User: An arginine sits among acidic and aromatic residues at this mostly helical site on a bacterial CsbD family protein. How does my antibody Fv meet it?

Target: MNWDQIKGSWKQMQGEAKKRWGKLTDDEVTQLEGNRDKLVGSVQEKYGIAREQAEREVDEWAADRG

Starting Fv: VH: QVQLVQSGAEVKKPGASVKVSCKASGYLFDLRAMNWMRQAPGQGLEWMGWIVIKEDTAKYADKFQGRVTFTLDTSISTAYMELSRLRSDDTAVYYCARSLSPGRQPNYWGQGTLVTVSS VL: DVVMTQSPLSLPVTLGQPASISCRSSQSLLDSNGNTLLHWYLQKPGQSPQLLIYKVSNRFSGVPDRFSGSGSGTDFTLKISRVEAEDVGVYYCMQTLQVPYTFGQGTKLEIK

Structure prediction before any mutation:
């Protein structure tokens, strides 16, 4: 999926995101609203990794959706 | 710069065991699956199984069930494959390869580990 | 087990010419989500396999656009629009629908 598709389907995607990104709380996942930059920032913060690595993690996950 | 670095070549006698390591870097190790494949000299590729890192749960191809064990040391981002009761037809290059999850394509592969089983 | 059958097994090609490799599965590779779990790898001489194409037609990162994949159900094709010297090696198709995951026999591409 691309990010426009993920954003439009976020209500359905939240379970997959919570399963993948277990360090994020349910509220944090809900508040992301399918925003790529917010998800990247949250992954960067919760997993203690550089932004470039967080972008690769998020983009690989997103590319595999669908 | 996803990288998988495997342990060095090994020579074993029939009946012994071998344990191949696969050290991962450049990605979140816990959020992936690790696959193991092998390739006998001059032959094609054979899938041996996967391990889901976060769950520490493995699935083995039936052919290897009872002889192969996948284990982990997540503190050093390393996966292991141990094959027991070695036979001469276990001579092969063994590969680790990560995938996003079970059922997804292995996308980055280690350099391979030659295991030679001979008397 | 899902049997993967490649043809041809040996493919000599003139540099700059197109190449086509066929892969057939013994059953459909379509999953319940609408994904077809057929992938293509290249193993260059002396190297590990590298992913070229995943889920039939998606080029992996860094793979040149002269590589393309197509097909559905049980019939799949990898095409190289203009073969270059660096394309030499053994090509494998792989399915990940059903355990055990299985590979085709390989197609050895070489420059004639």
């Amino acid at each position: 999926m691309n990010w426009d598709q993920i954003k439009g389907s976020w209500k359905q995607m939240q379970g997959e995101a919570k399963k993948r990104w277990g360090k994020l709380t349910d509220d944090e996942v809900t508040q992301l609203e399918g925003n790529r930059d917010k998800l990247v920032g949250s992954v960067q913060e919760k997993y203690g990794i550089a932004r470039e690595q967080a972008e690769r993690e998020v983009d690989e996950w997103a590319a595999d959706r669908g | 710069q996803v990288q998988l670095v495997q342990s060095g070549a090994e020579v074993k006698k029939p009946g012994a065991s071998v344990k191949v390591s696969c050290k991962a870097s450049g990605y979140l190790f816990d959020l992936r699956a690790m696959n193991w494949m092998r390739q006998a000299p001059g032959q094609g590729l054979e899938w041996m199984g996967w391990i889901v890192i976060k769950e520490d749960t493995a699935k083995y191809a039936d052919k290897f069930q009872g002889r192969v064990t996948f284990t982990l040391d997540t503190s050093i981002s390393t996966a292991y494959m141990e094959l027991s009761r070695l036979r001469s037809d276990d001579t092969a290059v063994y590969y680790c390869a990560r995938s996003l999850s079970p059922g997804r394509q292995p996308n980055y592969w280690g350099q391979g580990t030659l295991v030679t089983v001979s008397s | 087990d899902v049997v993967m059958t490649q043809s041809p097994l040996s493919l000599p090609v003139t540099l700059g010419q197109p190449a086509s490799i066929s892969c057939r599965s013994s059953q459909s590779l379509l999953d319940s989500n609408g994904n077809t779990l057929l992938h293509w790898y290249l193993q260059k001489p002396g190297q590990s396999p590298q992913l070229l194409i995943y889920k039939v037609s998606n080029r992996f990162s860094g793979v040149p656009d002269r590589f393309s994949g197509s097909g559905s159900g049980t019939d799949f094709t990898l095409k190289i629009s203009r073969v270059e010297a660096e394309d030499v090696g053994v090509y494998y198709c792989m399915q990940t629908l059903q355990v055990p995951y299985t590979f085709g026999q390989g197609t050895k591409l070489e420059i004639k």

Expert: That is target Arg20, which contacts Leu31 and Leu100 of the heavy chain (HC). HC Leu28 covers a hydrophobic patch, while HC arginines and light chain (LC) Lys55 pair with the target's acidic Glu57, Glu60 and Asp64. Numbering is sequential along each chain. All structures and binding effects here are computed predictions, not experimental results.

User: What does LC Asn35Lys do?

Expert: It scores about level with the start, which remains the baseline. In CDR-L1, asparagine only grazes Gly66, the target's last residue. The longer lysine rests against it and hydrogen bonds to its backbone, without evident benefit.

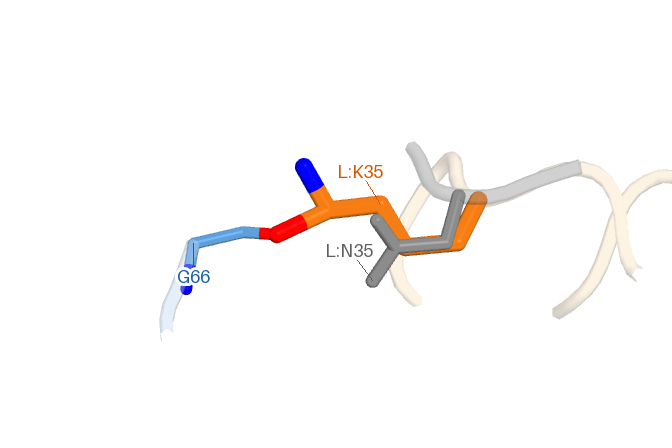
LC Asn35Lys beside target Gly66, with the old side chain gray, the new one orange and the target blue. Here and below, any dashes link polar atoms that lie close in one sampled model; some don't hold up in repeat predictions, and the text doesn't count them.

User: And HC Arg98Phe?

Expert: This mutation is predicted to impair binding severely. The CDR-H3 arginine forms a salt bridge with target Glu60, which a bulky, uncharged ring cannot make. The candidate has no reliable placement on the target, so its new contacts are unknown.

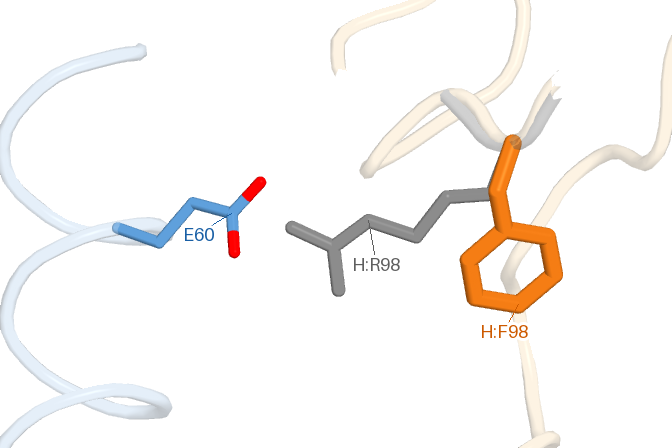
HC Arg98Phe near target Glu60, overlaid on the baseline pose.

User: How about HC Leu28Asn + LC Asn33His?

Expert: The pair scores far below the baseline. HC Leu28, in CDR-H1, nestles against target Tyr47, Ile49 and Glu57, whereas LC Asn33 just brushes target Gly66. Putting a polar amide on a hydrophobic patch is the likelier problem, but the new structure is uncertain and neither mutation is isolated.

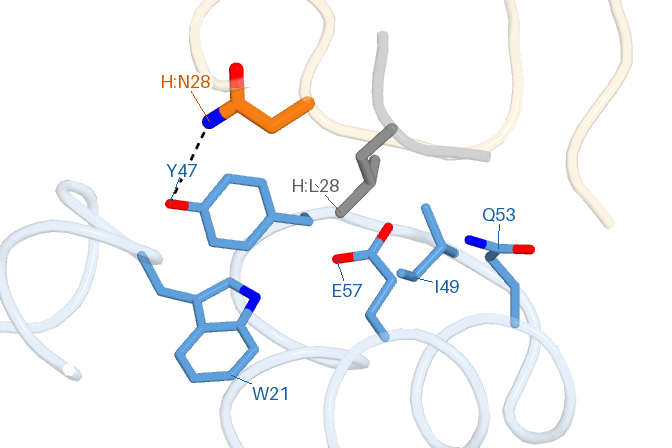
HC Leu28Asn with target Trp21, Tyr47, Ile49, Gln53 and Glu57.

User: What happens with HC Arg98His?

Expert: It is expected to reduce affinity sharply. No dependable binding mode emerges, but histidine is shorter than arginine and mostly neutral, so it probably cannot sustain the salt bridge to target Glu60.

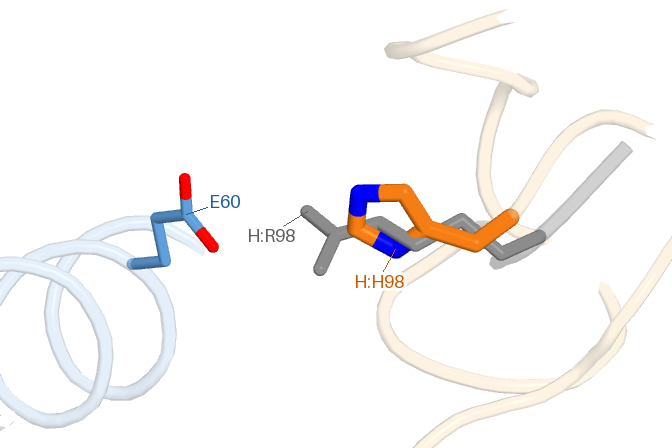
HC Arg98His beside target Glu60.

User: What about HC Leu28Phe + HC Leu100Val?

Expert: Together they are predicted to destabilize the complex greatly. HC Leu100, in CDR-H3, lies against target Arg20, Glu60 and Asp64, and its backbone hydrogen bonds to Arg20. Valine may fall short there, or phenylalanine may crowd target Tyr47 and Ile49. With the geometry unresolved, either could be responsible.

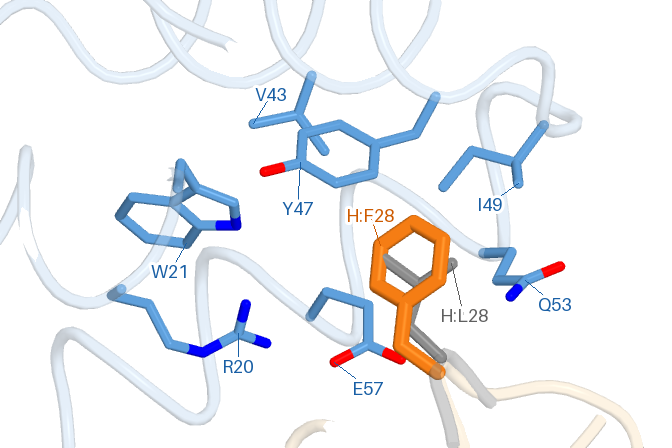
HC Leu28Phe amid target residues including Trp21, Tyr47, Ile49 and Glu57.

User: And HC Leu31Lys + HC Leu100Gln?

Expert: This candidate is predicted to bind far more weakly. HC Leu31, in CDR-H1, touches target Arg20, Trp21 and Tyr47. Lysine would bring positive charge near that arginine, and glutamine would replace hydrophobic surface beside it. Both explanations are inferences, since the new arrangement is unclear.

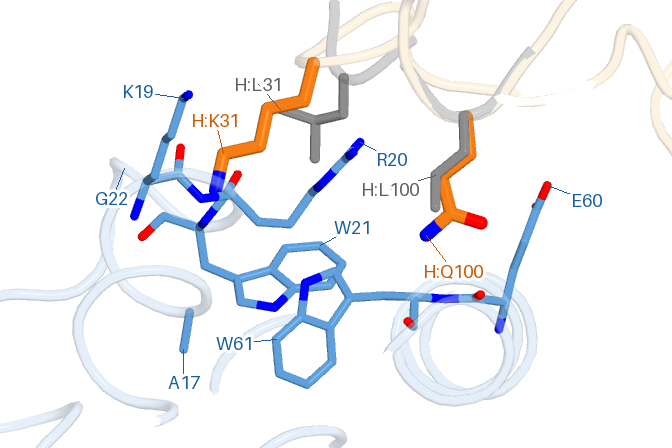
HC Leu31Lys + HC Leu100Gln overlaid on the baseline pose, near target Arg20, Trp21 and Glu60.

User: How does HC Arg98Pro + LC Phe60Val fare?

Expert: It scores above the start and becomes the baseline. Proline makes no lasting target contact, nor does either residue at LC position 60 in CDR-L2. Target Glu60 loses its bonds to HC Arg98 and HC Asn107 but gains a hydrogen bond from HC Tyr108. Meanwhile, HC Val2 and the HC Gly26 backbone engage target Arg56. The interface may be resettling in a way that offsets the lost salt bridge, though neither mutation can take sole credit.

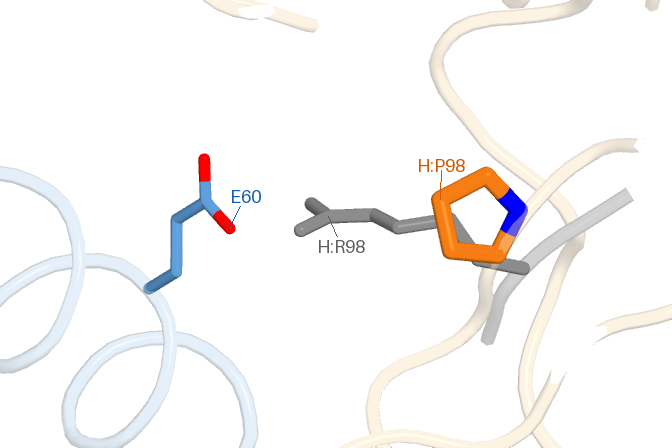
HC Arg98Pro near target Glu60.

User: What does HC Pro98Arg + LC Asn35Lys do from there?

Expert: It is predicted to impair binding, so the baseline keeps proline. Lysine meets target Gly66, and HC Arg98 and Asn107 regain target Glu60. However, the HC Tyr108 bond and the contacts with target Arg56 disappear, and HC Arg104 nears the like charge of target Arg65. Those costs may outweigh the restored salt bridge.

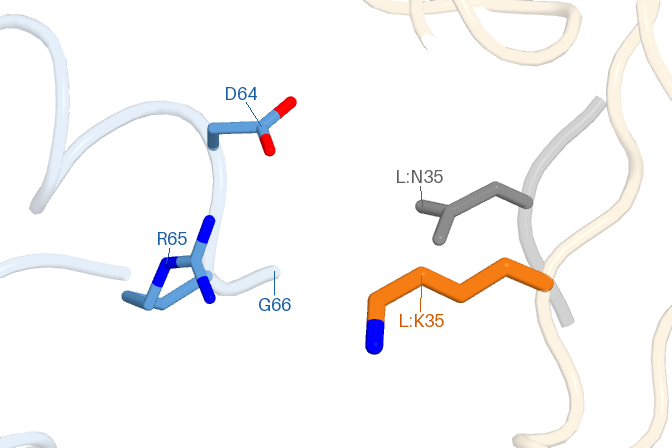
LC Asn35Lys with target Asp64, Arg65 and Gly66.

User: And HC Leu28Phe + HC Tyr108Phe?

Expert: These mutations are expected to reduce affinity greatly. Removing the HC Tyr108 hydroxyl in CDR-H3 rules out its hydrogen bond to target Glu60, and a ring may fit poorly where leucine meets target Tyr47 and Ile49. The modelled complex is too uncertain to show either effect.

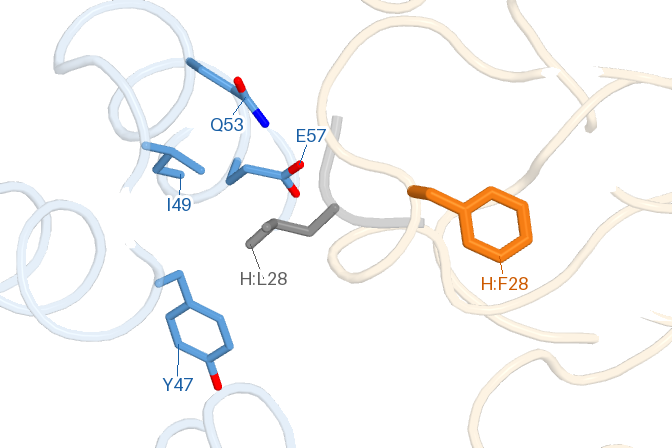
HC Leu28Phe overlaid on the baseline pose, with target Tyr47, Ile49, Gln53 and Glu57.

User: What about HC Leu100Ile + HC Arg104Gln?

Expert: That combination scores far below the baseline. HC Arg104, in CDR-H3, forms a salt bridge with target Asp64, which neutral glutamine cannot retain. Isoleucine branches closer to the backbone than leucine and might disturb packing against target Glu60 and Asp64, though no trustworthy structure confirms this.

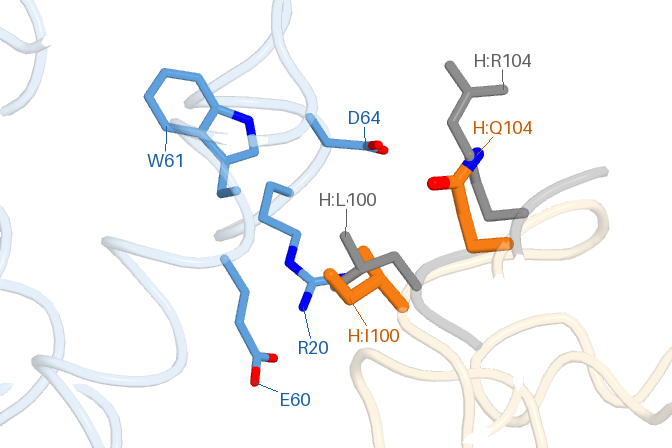
HC Leu100Ile + HC Arg104Gln with target Arg20, Glu60, Trp61 and Asp64.

User: How does HC Ser101Gly + HC Arg104Lys compare?

Expert: It is predicted to destabilize the complex markedly, leaving the docking in doubt. Lysine keeps the charge but may miss arginine's geometry against target Asp64. HC Ser101 has no persistent target contact, although glycine could loosen CDR-H3.

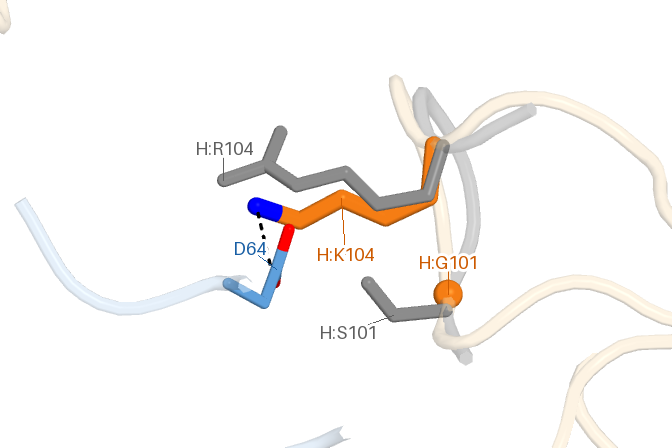
HC Ser101Gly + HC Arg104Lys near target Asp64.

User: And HC Arg32Tyr + HC Arg104Ser?

Expert: The candidate is predicted to bind much more weakly. HC Arg32, in CDR-H1, pairs with target Glu57 and Glu60 while sitting near the positive Arg20. The mutations remove those salt bridges along with HC Arg104's bridge to target Asp64. Where the replacements settle is uncertain.

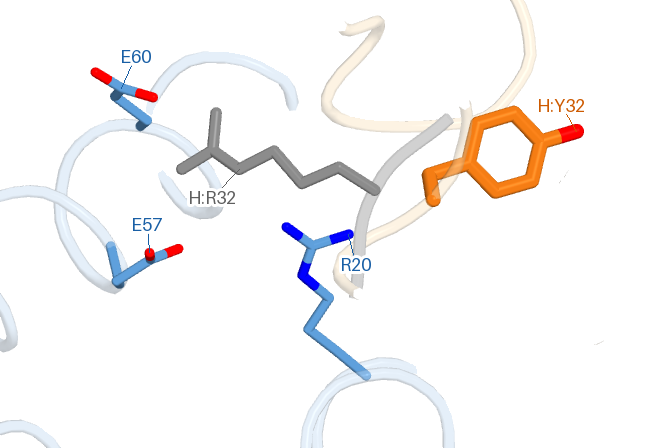
HC Arg32Tyr overlaid on the baseline pose, with target Arg20, Glu57 and Glu60.

User: What about HC Arg32Tyr + LC Asn35Lys?

Expert: This pair is expected to enhance affinity, and both join the baseline. Tyrosine lies against target Arg20 and Glu57 and hydrogen bonds to Glu57, plausibly relieving repulsion from Arg20. Lysine contacts target Gly66, while HC Leu31 slips off target Tyr47. Since tyrosine is tolerated here, the previous candidate's drop probably involves HC Arg104Ser.

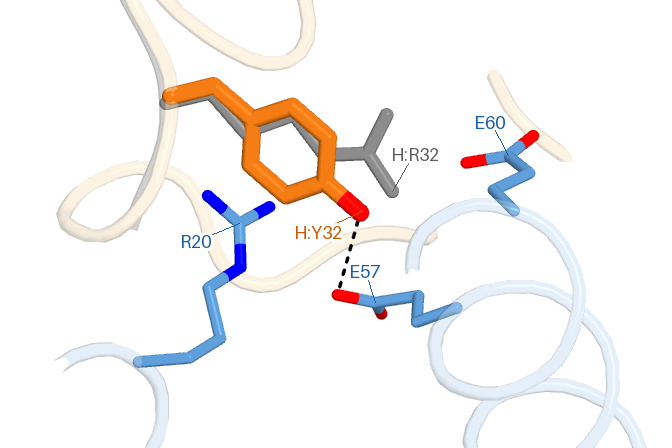
HC Arg32Tyr with target Arg20, Glu57 and Glu60.

User: What comes of HC Gly26Glu + HC Tyr27Gln?

Expert: They are predicted to impair binding heavily. In CDR-H1, the glycine backbone bonds to target Arg56, while the tyrosine only skims target Gln53 and Glu57. Such light contacts explain little, and the candidate cannot be placed reliably. The original residues may support the loop's shape.

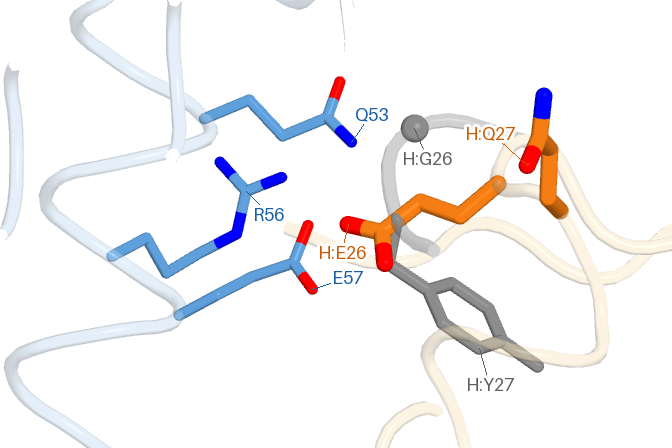
HC Gly26Glu + HC Tyr27Gln overlaid on the baseline pose, with target Gln53, Arg56 and Glu57.

User: And HC Pro98Arg alone?

Expert: It is predicted to bind more tightly and becomes the baseline. Target Glu60 regains the salt bridge and the HC Asn107 hydrogen bond, while HC Val2 leaves target Arg56. This candidate differs from the earlier HC Pro98Arg + LC Asn35Lys only by having HC Tyr32, which isolates a benefit of tyrosine. Perhaps HC Arg98 contributes more once HC Arg32 no longer competes for the same glutamate.

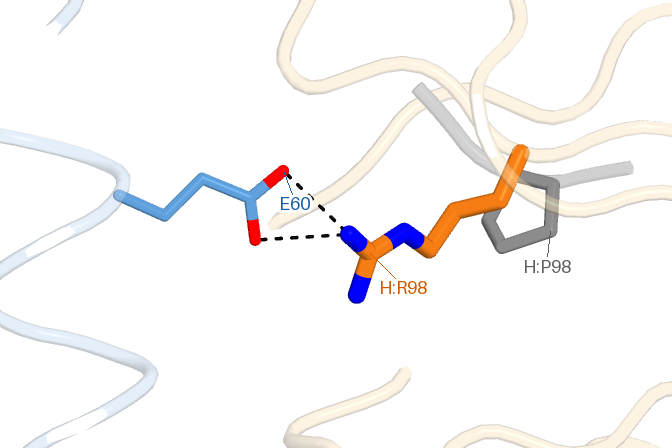
HC Pro98Arg beside target Glu60.

User: How about HC Arg104Leu + LC Leu30Val?

Expert: It scores below the baseline and is not kept. HC Leu104 still touches target Asp64 but cannot form a salt bridge, the likely cost despite a new hydrogen bond between HC Tyr32 and target Arg20. LC position 30, in CDR-L1, has no stable target contact before or after.

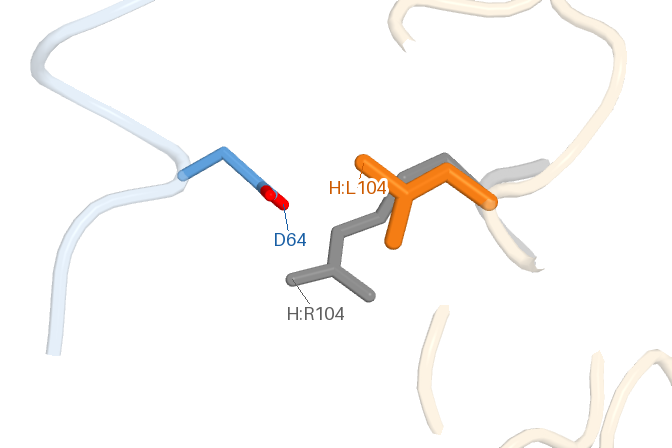
HC Arg104Leu beside target Asp64.

User: Which design ranks highest overall?

Expert: The one carrying HC Arg32Tyr + LC Asn35Lys + LC Phe60Val, with the original HC Arg98 back in place. It scores far above the start, and its interface is predicted with confidence.

Sequence: VH: QVQLVQSGAEVKKPGASVKVSCKASGYLFDLYAMNWMRQAPGQGLEWMGWIVIKEDTAKYADKFQGRVTFTLDTSISTAYMELSRLRSDDTAVYYCARSLSPGRQPNYWGQGTLVTVSS VL: DVVMTQSPLSLPVTLGQPASISCRSSQSLLDSNGKTLLHWYLQKPGQSPQLLIYKVSNRVSGVPDRFSGSGSGTDFTLKISRVEAEDVGVYYCMQTLQVPYTFGQGTKLEIK

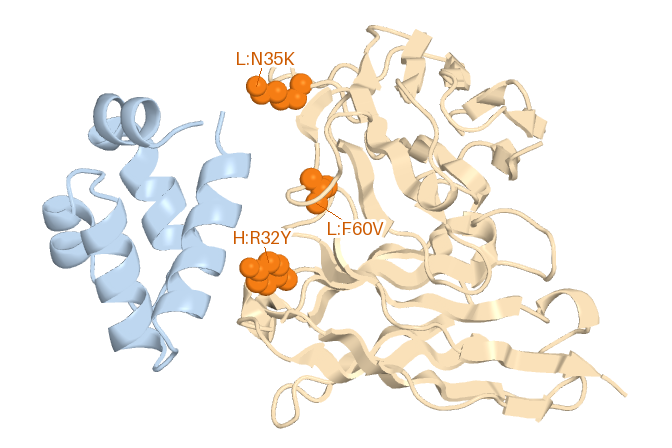
The whole final complex, with the target pale blue, the binder pale orange and side chains that differ from the start as orange spheres.

User: What does this target want from a binder?

Expert: The predictions favor positive charge aimed at its acidic residues: HC Arg98 at target Glu60, supported by HC Asn107, and HC Arg104 and LC Lys55 at target Asp64. Beside target Arg20, they prefer neutral tyrosine to arginine at HC position 32, where it hydrogen bonds to target Glu57.

They also favor keeping HC Leu28 on target Tyr47 and Ile49, and HC Leu31 and Leu100 with their backbones bonded to target Arg20. HC Lys54 and LC Lys35 reach the target backbone at Lys19 and Gly66 respectively, though neither has a demonstrated benefit alone.

They disfavor phenylalanine or histidine at HC position 98. On the less direct evidence of paired mutations, they also argue against replacing those leucines, HC Arg104 or HC Gly26 and Tyr27, and even similar side chains are no safe substitute for HC Leu28, Leu100 or Arg104.